# Mutating a nanobody against an Algimonas DUF952 protein

The target is a DUF952 domain-containing protein from Algimonas. Its site is a patch of loops and helical stretches that mixes acidic side chains, exposed backbone, a few nonpolar groups and an arginine.

Target sequence: MPIDPTPTPSEPAFIYKIFSPADWATFQCDGLTHGSVLDQTDGFIHFSTIGQLQGTLDRHYATAAQIVLAEIDRTALNGSELCWESSRGGALFPHLYGSLPRSALRRHWILRPGSDGRYDVSAIG

Starting nanobody (VHH): QVQLQESGGGLVQAGSSLRLACAATGSTSNIEATGWYRQAPGKQRGMVAIIFDSGSTDYADSVKGRFTISRDNAKNTVYLQMNSLKPEDTATYYCHAPVRYYEGGLPRYKDYWGQGTQVTVSS

The two are predicted to dock like this:
């Protein structure tokens, strides 16, 4: 059990946020977001690394008809608010205890699942 | 508890300048950002310019190069300098500030909005 801060893993330049279409539209109109309802309930915005994306989509977005995938420049975020924390499965995921500004956005994709119900993110990255 | 008061709107001709001010009073120390948003009749509200507590800024593409957001910390006031105004800039302009507070050790946010100031740009 960690009692002191866990050492930060090698930090990638880009991290990824999965948006519903409605949350995406609000983000674009507002210029920032404090995350989805789930993120706000948890008290931080959930992100994935490129290597975590497929697992997150498979586990949590299997029934979603469409998502918007946002590539975020990690270095544009306040580093003191970005923590790498264990979640289910033991891997460290990036969690932002703050707001996500639109100016941190690099690229986005509008994605729909394939005929098998899975999102294909092999071309992202 | 934050109160936001806009001022500086009016009717002007195209090509003119205006400066909007958003004065914040109350418990202002945890304002995360202050932004200007506009809504024309029949349109969705949209961000015009935002300034974060860090000092970083963002602008809508339609106003880049013409509008400048700035902050005077001594007066708790955020300004929007609007140059080279166009008829399409006509809208009600709202000041907005999300304020961070903590509940159970977790950050929460409360949104505060001003009542709006009208900017009308005639051709």
């Amino acid at each position: 059990m960690p009692i002191d801060p866990t050492p930060t893993p090698s930090e990638p330049a880009f991290i990824y946020k999965i948006f519903s279409p409605a949350d995406w539209a609000t983000f674009q109109c507002d210029g920032l977001t404090h995350g989805s309802v789930l993120d706000q309930t948890d008290g931080f915005i959930h992100f994935s690394t490129i290597g975590q994306l497929q697992g997150t989509l498979d586990r949590h977005y299997a029934t979603a008809a469409q998502i918007v995938l946002a590539e975020i420049d990690r270095t544009a975020l306040n580093g003191s608010e970005l923590c790498w924390e264990s979640s289910r499965g033991g891997a460290l995921f990036p969690h932002l205890y703050g707001s996500l500004p639109r100016s941190a956005l690099r690229r986005h994709w509008i994605l729909r699942p394939g005929s098998d119900g899975r999102y294909d993110v092999s071309a992202i990255g | 508890q934050v109160q936001l008061q806009e001022s500086g709107g009016g009717l002007v001709q195209a090509g003119s300048s205006l400066r909007l001010a958003c004065a914040a009073t109350g418990s202002t120390s945890n304002i995360e950002a202050t932004g200007w948003y506009r809504q024309a009749p029949g349109k969705q509200r949209g961000m015009v310019a935002i300034i974060f507590d860090s000092g970083s800024t963002d602008y809508a593409d339609s106003v880049k190069g013409r509008f400048t957001i700035s902050r005077d910390n001594a007066k708790n006031t955020v300004y929007l300098q609007m140059n080279s105004l166009k008829p399409e800039d006509t809208a009600t302009y709202y000041c907005h500030a999300p304020v961070r507070y903590y509940e159970g050790g977790l950050p929460r946010y409360k949104d505060y909005w001003g009542q709006g100031t009208q900017v009308t740009v005639s051709s």

All structures and binding changes here are computational predictions, not experimental observations. Numbering runs sequentially along each chain, without an antibody scheme, and residues belong to the nanobody unless marked as the target's.

At the start, framework residues Tyr37, Arg45 and Met47 gather around target Asp30. CDR2 faces target Leu32, Pro101 and Arg102, while CDR3 reaches target His34, Gln40, Gly43, Glu81 and Tyr97. Each design is made from, and compared with, the working design, meaning the best so far.

## The edge of CDR2

S56T is predicted to bind better and becomes the working design. Ser56 has no lasting contact with the target, and threonine only grazes target Ser103. Its extra methyl group might steady the loop, but so light a touch does not really explain the gain.

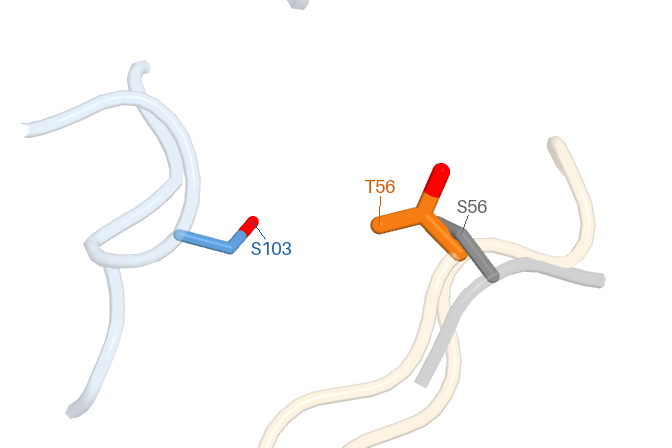
S56T beside target Ser103, with the old side chain in gray, the new one in orange and the target in blue. Dashes in these pictures mark polar contacts in a single prediction; the text goes by what most predictions agree on, which may be fewer bonds.

## CDR3 packing and the CDR2 backbone

The calculation strongly disfavors L106F. Both leucine and phenylalanine rest against target Gly43, so the ring finds no new partner, and its rigid bulk may suit this spot poorly.

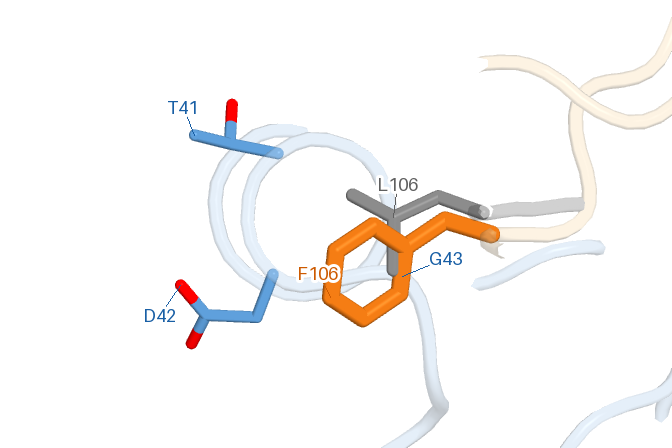
L106F with target Thr41, Asp42 and Gly43.

Y109I is predicted to be very damaging. Tyr109 in CDR3 lies against target His34, and with isoleucine the nanobody cannot be placed reliably. A short, branched side chain probably cannot replace the flat face that tyrosine offers the histidine ring.

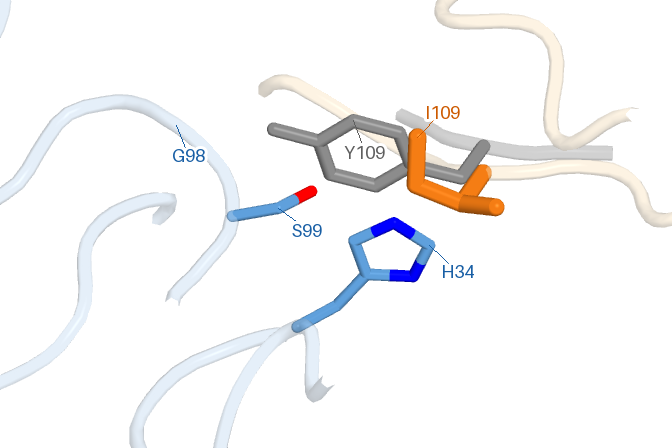
Y109I overlaid on the working design's pose, with target His34, Gly98 and Ser99.

Y59V, in CDR2, is predicted to bind far worse. Tyr59 hydrogen-bonds through its backbone to target Arg102, whereas valine hardly reaches that residue. Valine has the same backbone groups, so the tyrosine side chain may help hold them in position.

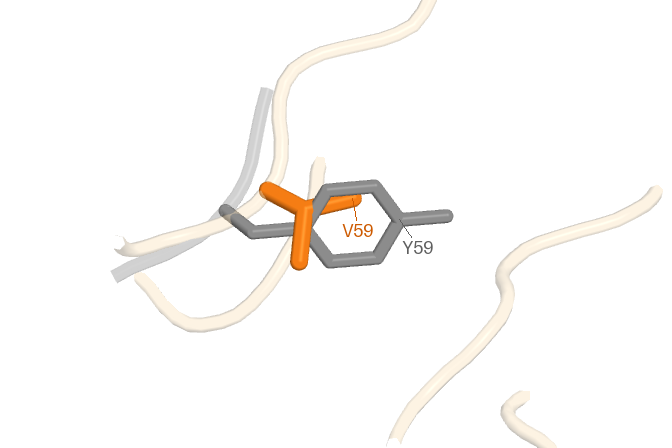
Y59V, with no target residue near enough to be drawn.

The pair R100L/Y109H is heavily disfavored by the calculation. It removes the salt bridge from Arg100 to target Glu81 and puts a smaller, more polar ring in place of the tyrosine on target His34. No dependable binding mode emerges, and either CDR3 mutation could be responsible.

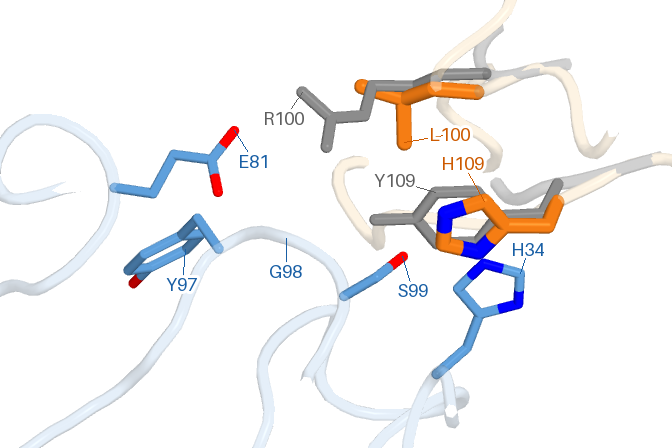
R100L/Y109H overlaid on the working design's pose, with target His34, Glu81 and Tyr97.

## Along the CDR3 loop

With P107N, predicted binding is much worse. Pro107 only brushes target Gly43 in the working design, yet the asparagine variant has no well-defined placement. Proline restricts its own backbone, so its value may lie in shaping the loop for its neighbors.

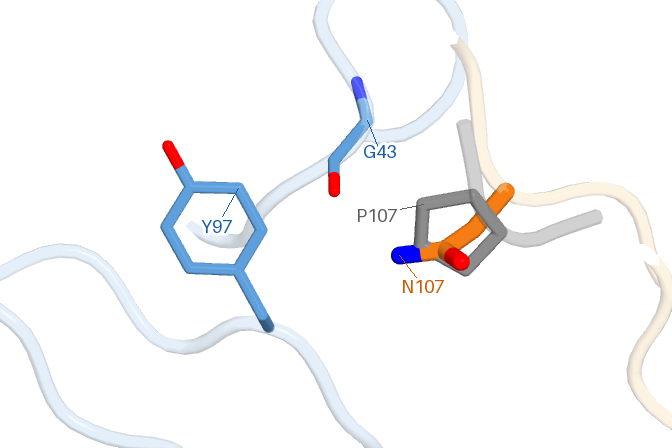
P107N overlaid on the working design's pose, with target Gly43 and Tyr97.

R100W is predicted to be severely damaging. Tryptophan cannot reproduce the arginine's salt bridge to target Glu81, and the modelled complex becomes uncertain. Lost charge is a plausible cause, though the bulky indole could also contribute.

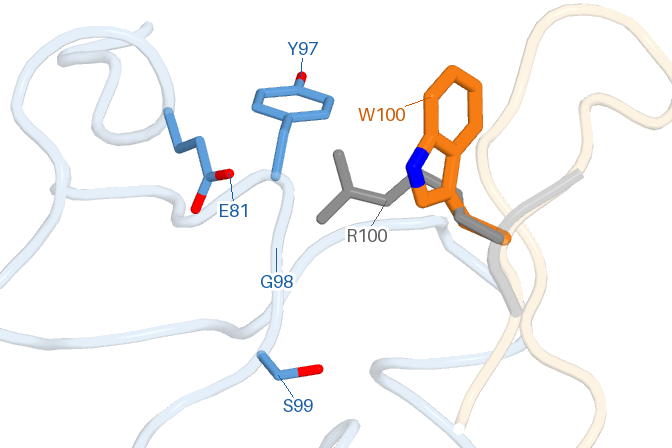
R100W with target Glu81, Tyr97, Gly98 and Ser99.

R108L is also predicted to bind far worse. Arg108 donates a hydrogen bond to the backbone of target Gln40, which a leucine side chain cannot do. The variant has no trustworthy pose, suggesting that this polar link helps anchor CDR3.

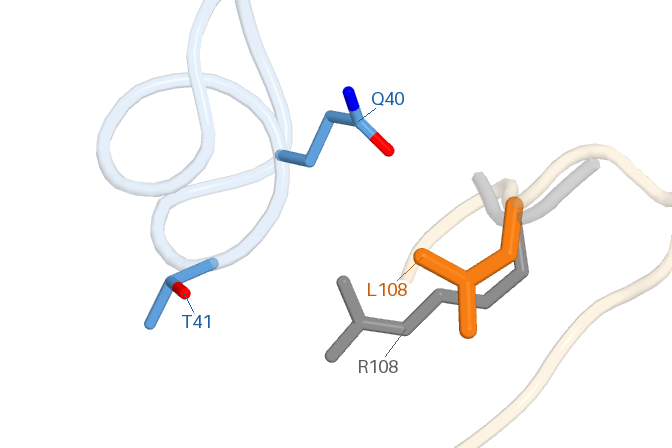
R108L overlaid on the working design's pose, with target Gln40 and Thr41.

L106T is strongly disfavored by the calculation. Threonine still sits against target Gly43, as leucine does, but the nanobody shifts on the target. The shorter side chain may keep that contact only at the expense of the fit elsewhere.

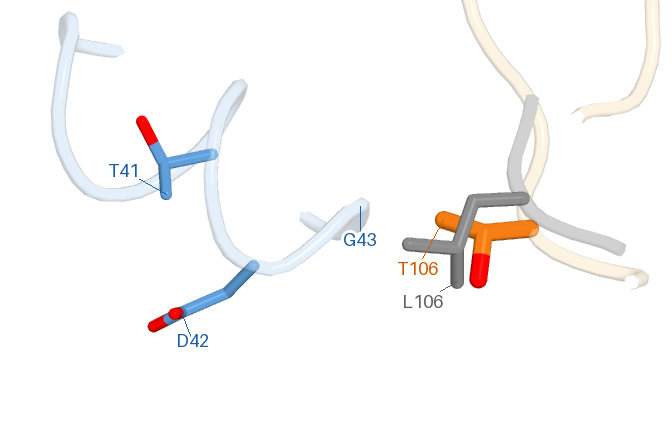
L106T with target Thr41, Asp42 and Gly43.

## The CDR2 face

F52M/D58H is predicted to do major damage. Phe52 covers target Leu32 and Pro101, while Asp58 forms a salt bridge with target Arg102 and touches target Ser103. With both replaced, the nanobody's position is unresolved. Losing the charge pair is a reasonable suspect, but the two effects cannot be separated.

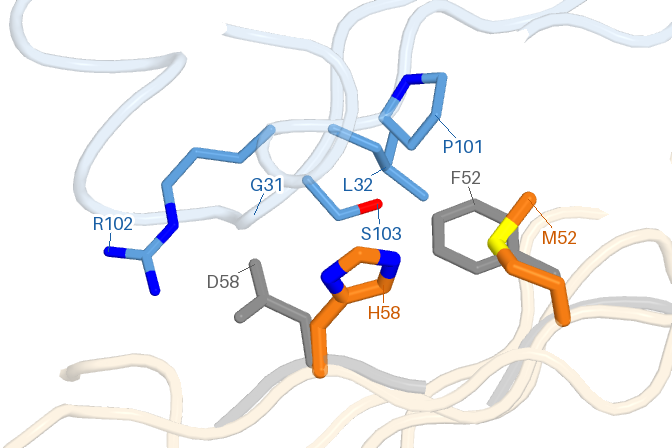
F52M/D58H overlaid on the working design's pose, with target Leu32, Pro101, Arg102 and Ser103.

For I50M, the prediction is much worse binding. Ile50 contacts target Leu32, and methionine keeps that contact while adding target Gly31, so the contacts do not account for the loss. A compact, branched side chain may fit here with less strain than a long, flexible one.

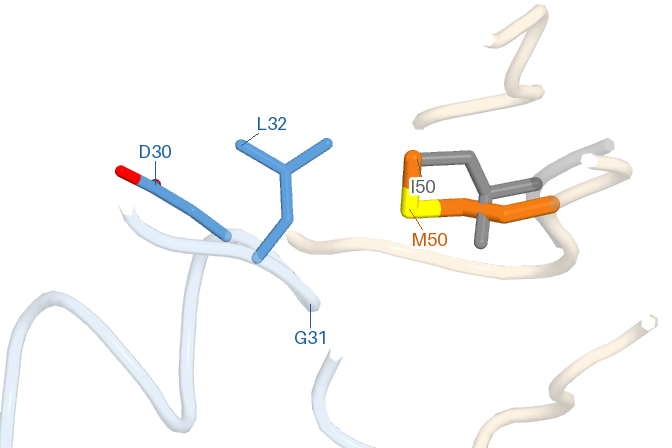
I50M with target Asp30, Gly31 and Leu32.

## Around the target's charged residues

L106R is favored by the calculation and joins S56T in the working design. Arginine keeps the leucine's contact with target Gly43, lies along target Asp42 and hydrogen-bonds to that residue's backbone. It probably benefits from a long, flexible stem ending in a hydrogen-bond donor, a combination that leucine, phenylalanine and threonine all lack. Its charge may also suit the nearby acid, although no salt bridge is modelled.

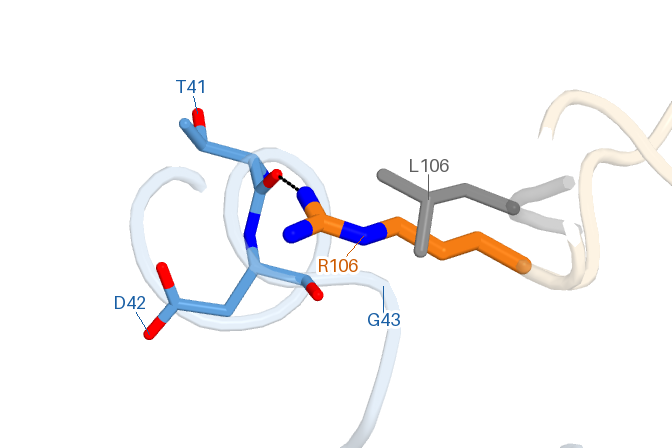
L106R with target Thr41, Asp42 and Gly43.

D58Y/R108G is predicted to be highly damaging. It gives up both the CDR2 salt bridge to target Arg102 and the CDR3 hydrogen bond to target Gln40, leaving no convincing arrangement of the complex. R108L already points to position 108 as sensitive, so this result says little about Asp58 alone.

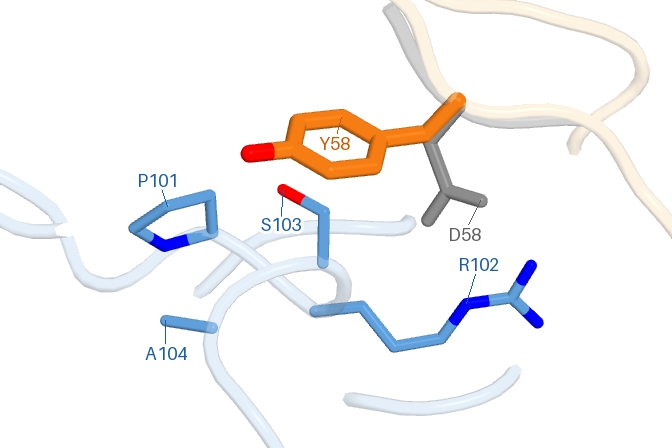
D58Y overlaid on the working design's pose, with target Pro101, Arg102, Ser103 and Ala104.

D53S/R100K is predicted to be advantageous, and both mutations are carried forward. Lys100 retains the salt bridge to target Glu81, which leucine and tryptophan cannot form, and adds a hydrogen bond to the backbone of target Tyr97. Position 53 in CDR2 makes no consistent target contact as either aspartate or serine. The new bond is a tempting explanation, but removing a negative charge near a partly acidic site could also help.

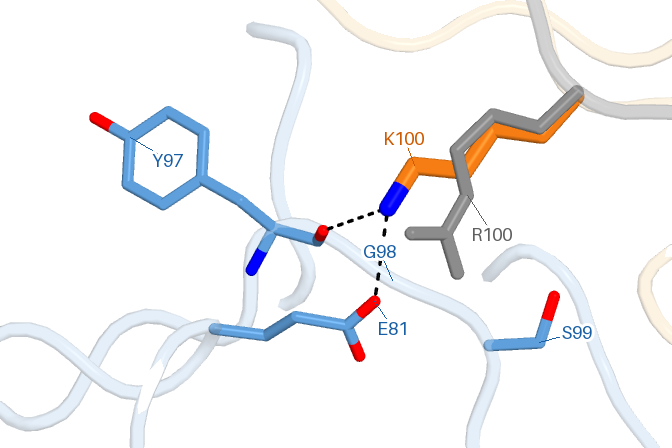
R100K with target Glu81, Tyr97, Gly98 and Ser99.

## CDR2 at the nonpolar patch

F52L is predicted to bind better and enters the working design. Phenylalanine touches target Leu32 and Pro101, whereas leucine keeps only the proline contact, so the contacts alone do not explain the improvement. A smaller hydrophobic group may let the surrounding surfaces settle together. Methionine appears here only alongside D58H, so it offers no clean comparison.

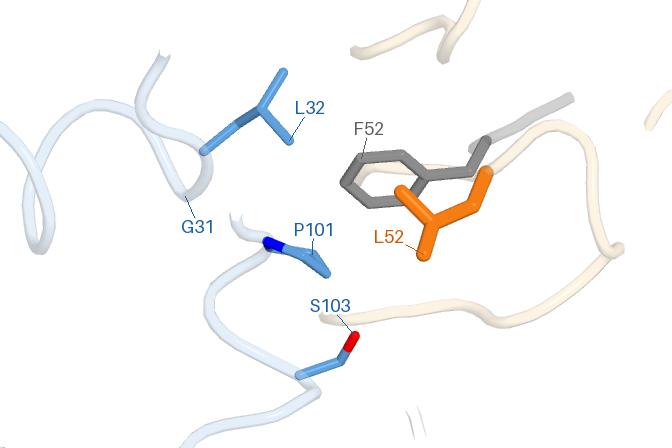
F52L with target Gly31, Leu32, Pro101 and Ser103.

## The whole interface

The best design overall carries F52L/D53S/S56T/R100K/L106R. It is predicted to bind far better than the starting nanobody, and its interface is modelled with confidence.

Final sequence: QVQLQESGGGLVQAGSSLRLACAATGSTSNIEATGWYRQAPGKQRGMVAIILSSGTTDYADSVKGRFTISRDNAKNTVYLQMNSLKPEDTATYYCHAPVKYYEGGRPRYKDYWGQGTQVTVSS

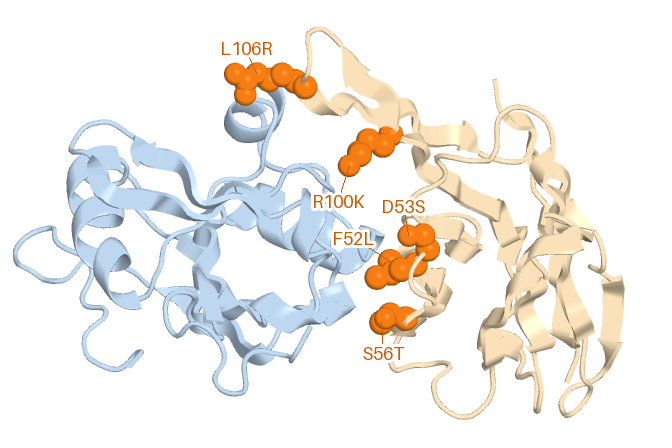
The final complex, with the target in pale blue, the nanobody in pale orange and the mutated side chains as orange spheres.

In CDR3, the predictions favor long, positively charged side chains that can reach the target's acids and exposed backbone. Lys100 meets target Glu81 and Tyr97, Arg106 bonds to target Asp42, and Arg108 bonds to target Gln40. They also favor keeping proline at 107 and tyrosine at 109. In the final model, that tyrosine lies against target His34 and Gly98 and hydrogen-bonds to the backbone of target Ser99.

In CDR2, the preference is for branched hydrophobic residues, with isoleucine at 50 and leucine at 52, plus threonine at 56. Asp58 and the Tyr59 backbone hold target Arg102, although the aspartate is never tested alone.

Framework residues Tyr37 and Met47 engage target Cys29 and Asp30, while Glu32 in CDR1 and Asp111 in CDR3 hydrogen-bond to target Ser99 and His34, respectively. Glu32 also sits near the like charge of target Glu81. None of these nanobody positions is mutated, so their preferences remain open.

The predictions argue against nonpolar replacements at 100 or 108, phenylalanine or threonine at 106, asparagine at 107, methionine at 50, and small branched residues in place of Tyr59 or Tyr109. What they favor against this target is polar reach from CDR3 combined with compact packing from CDR2.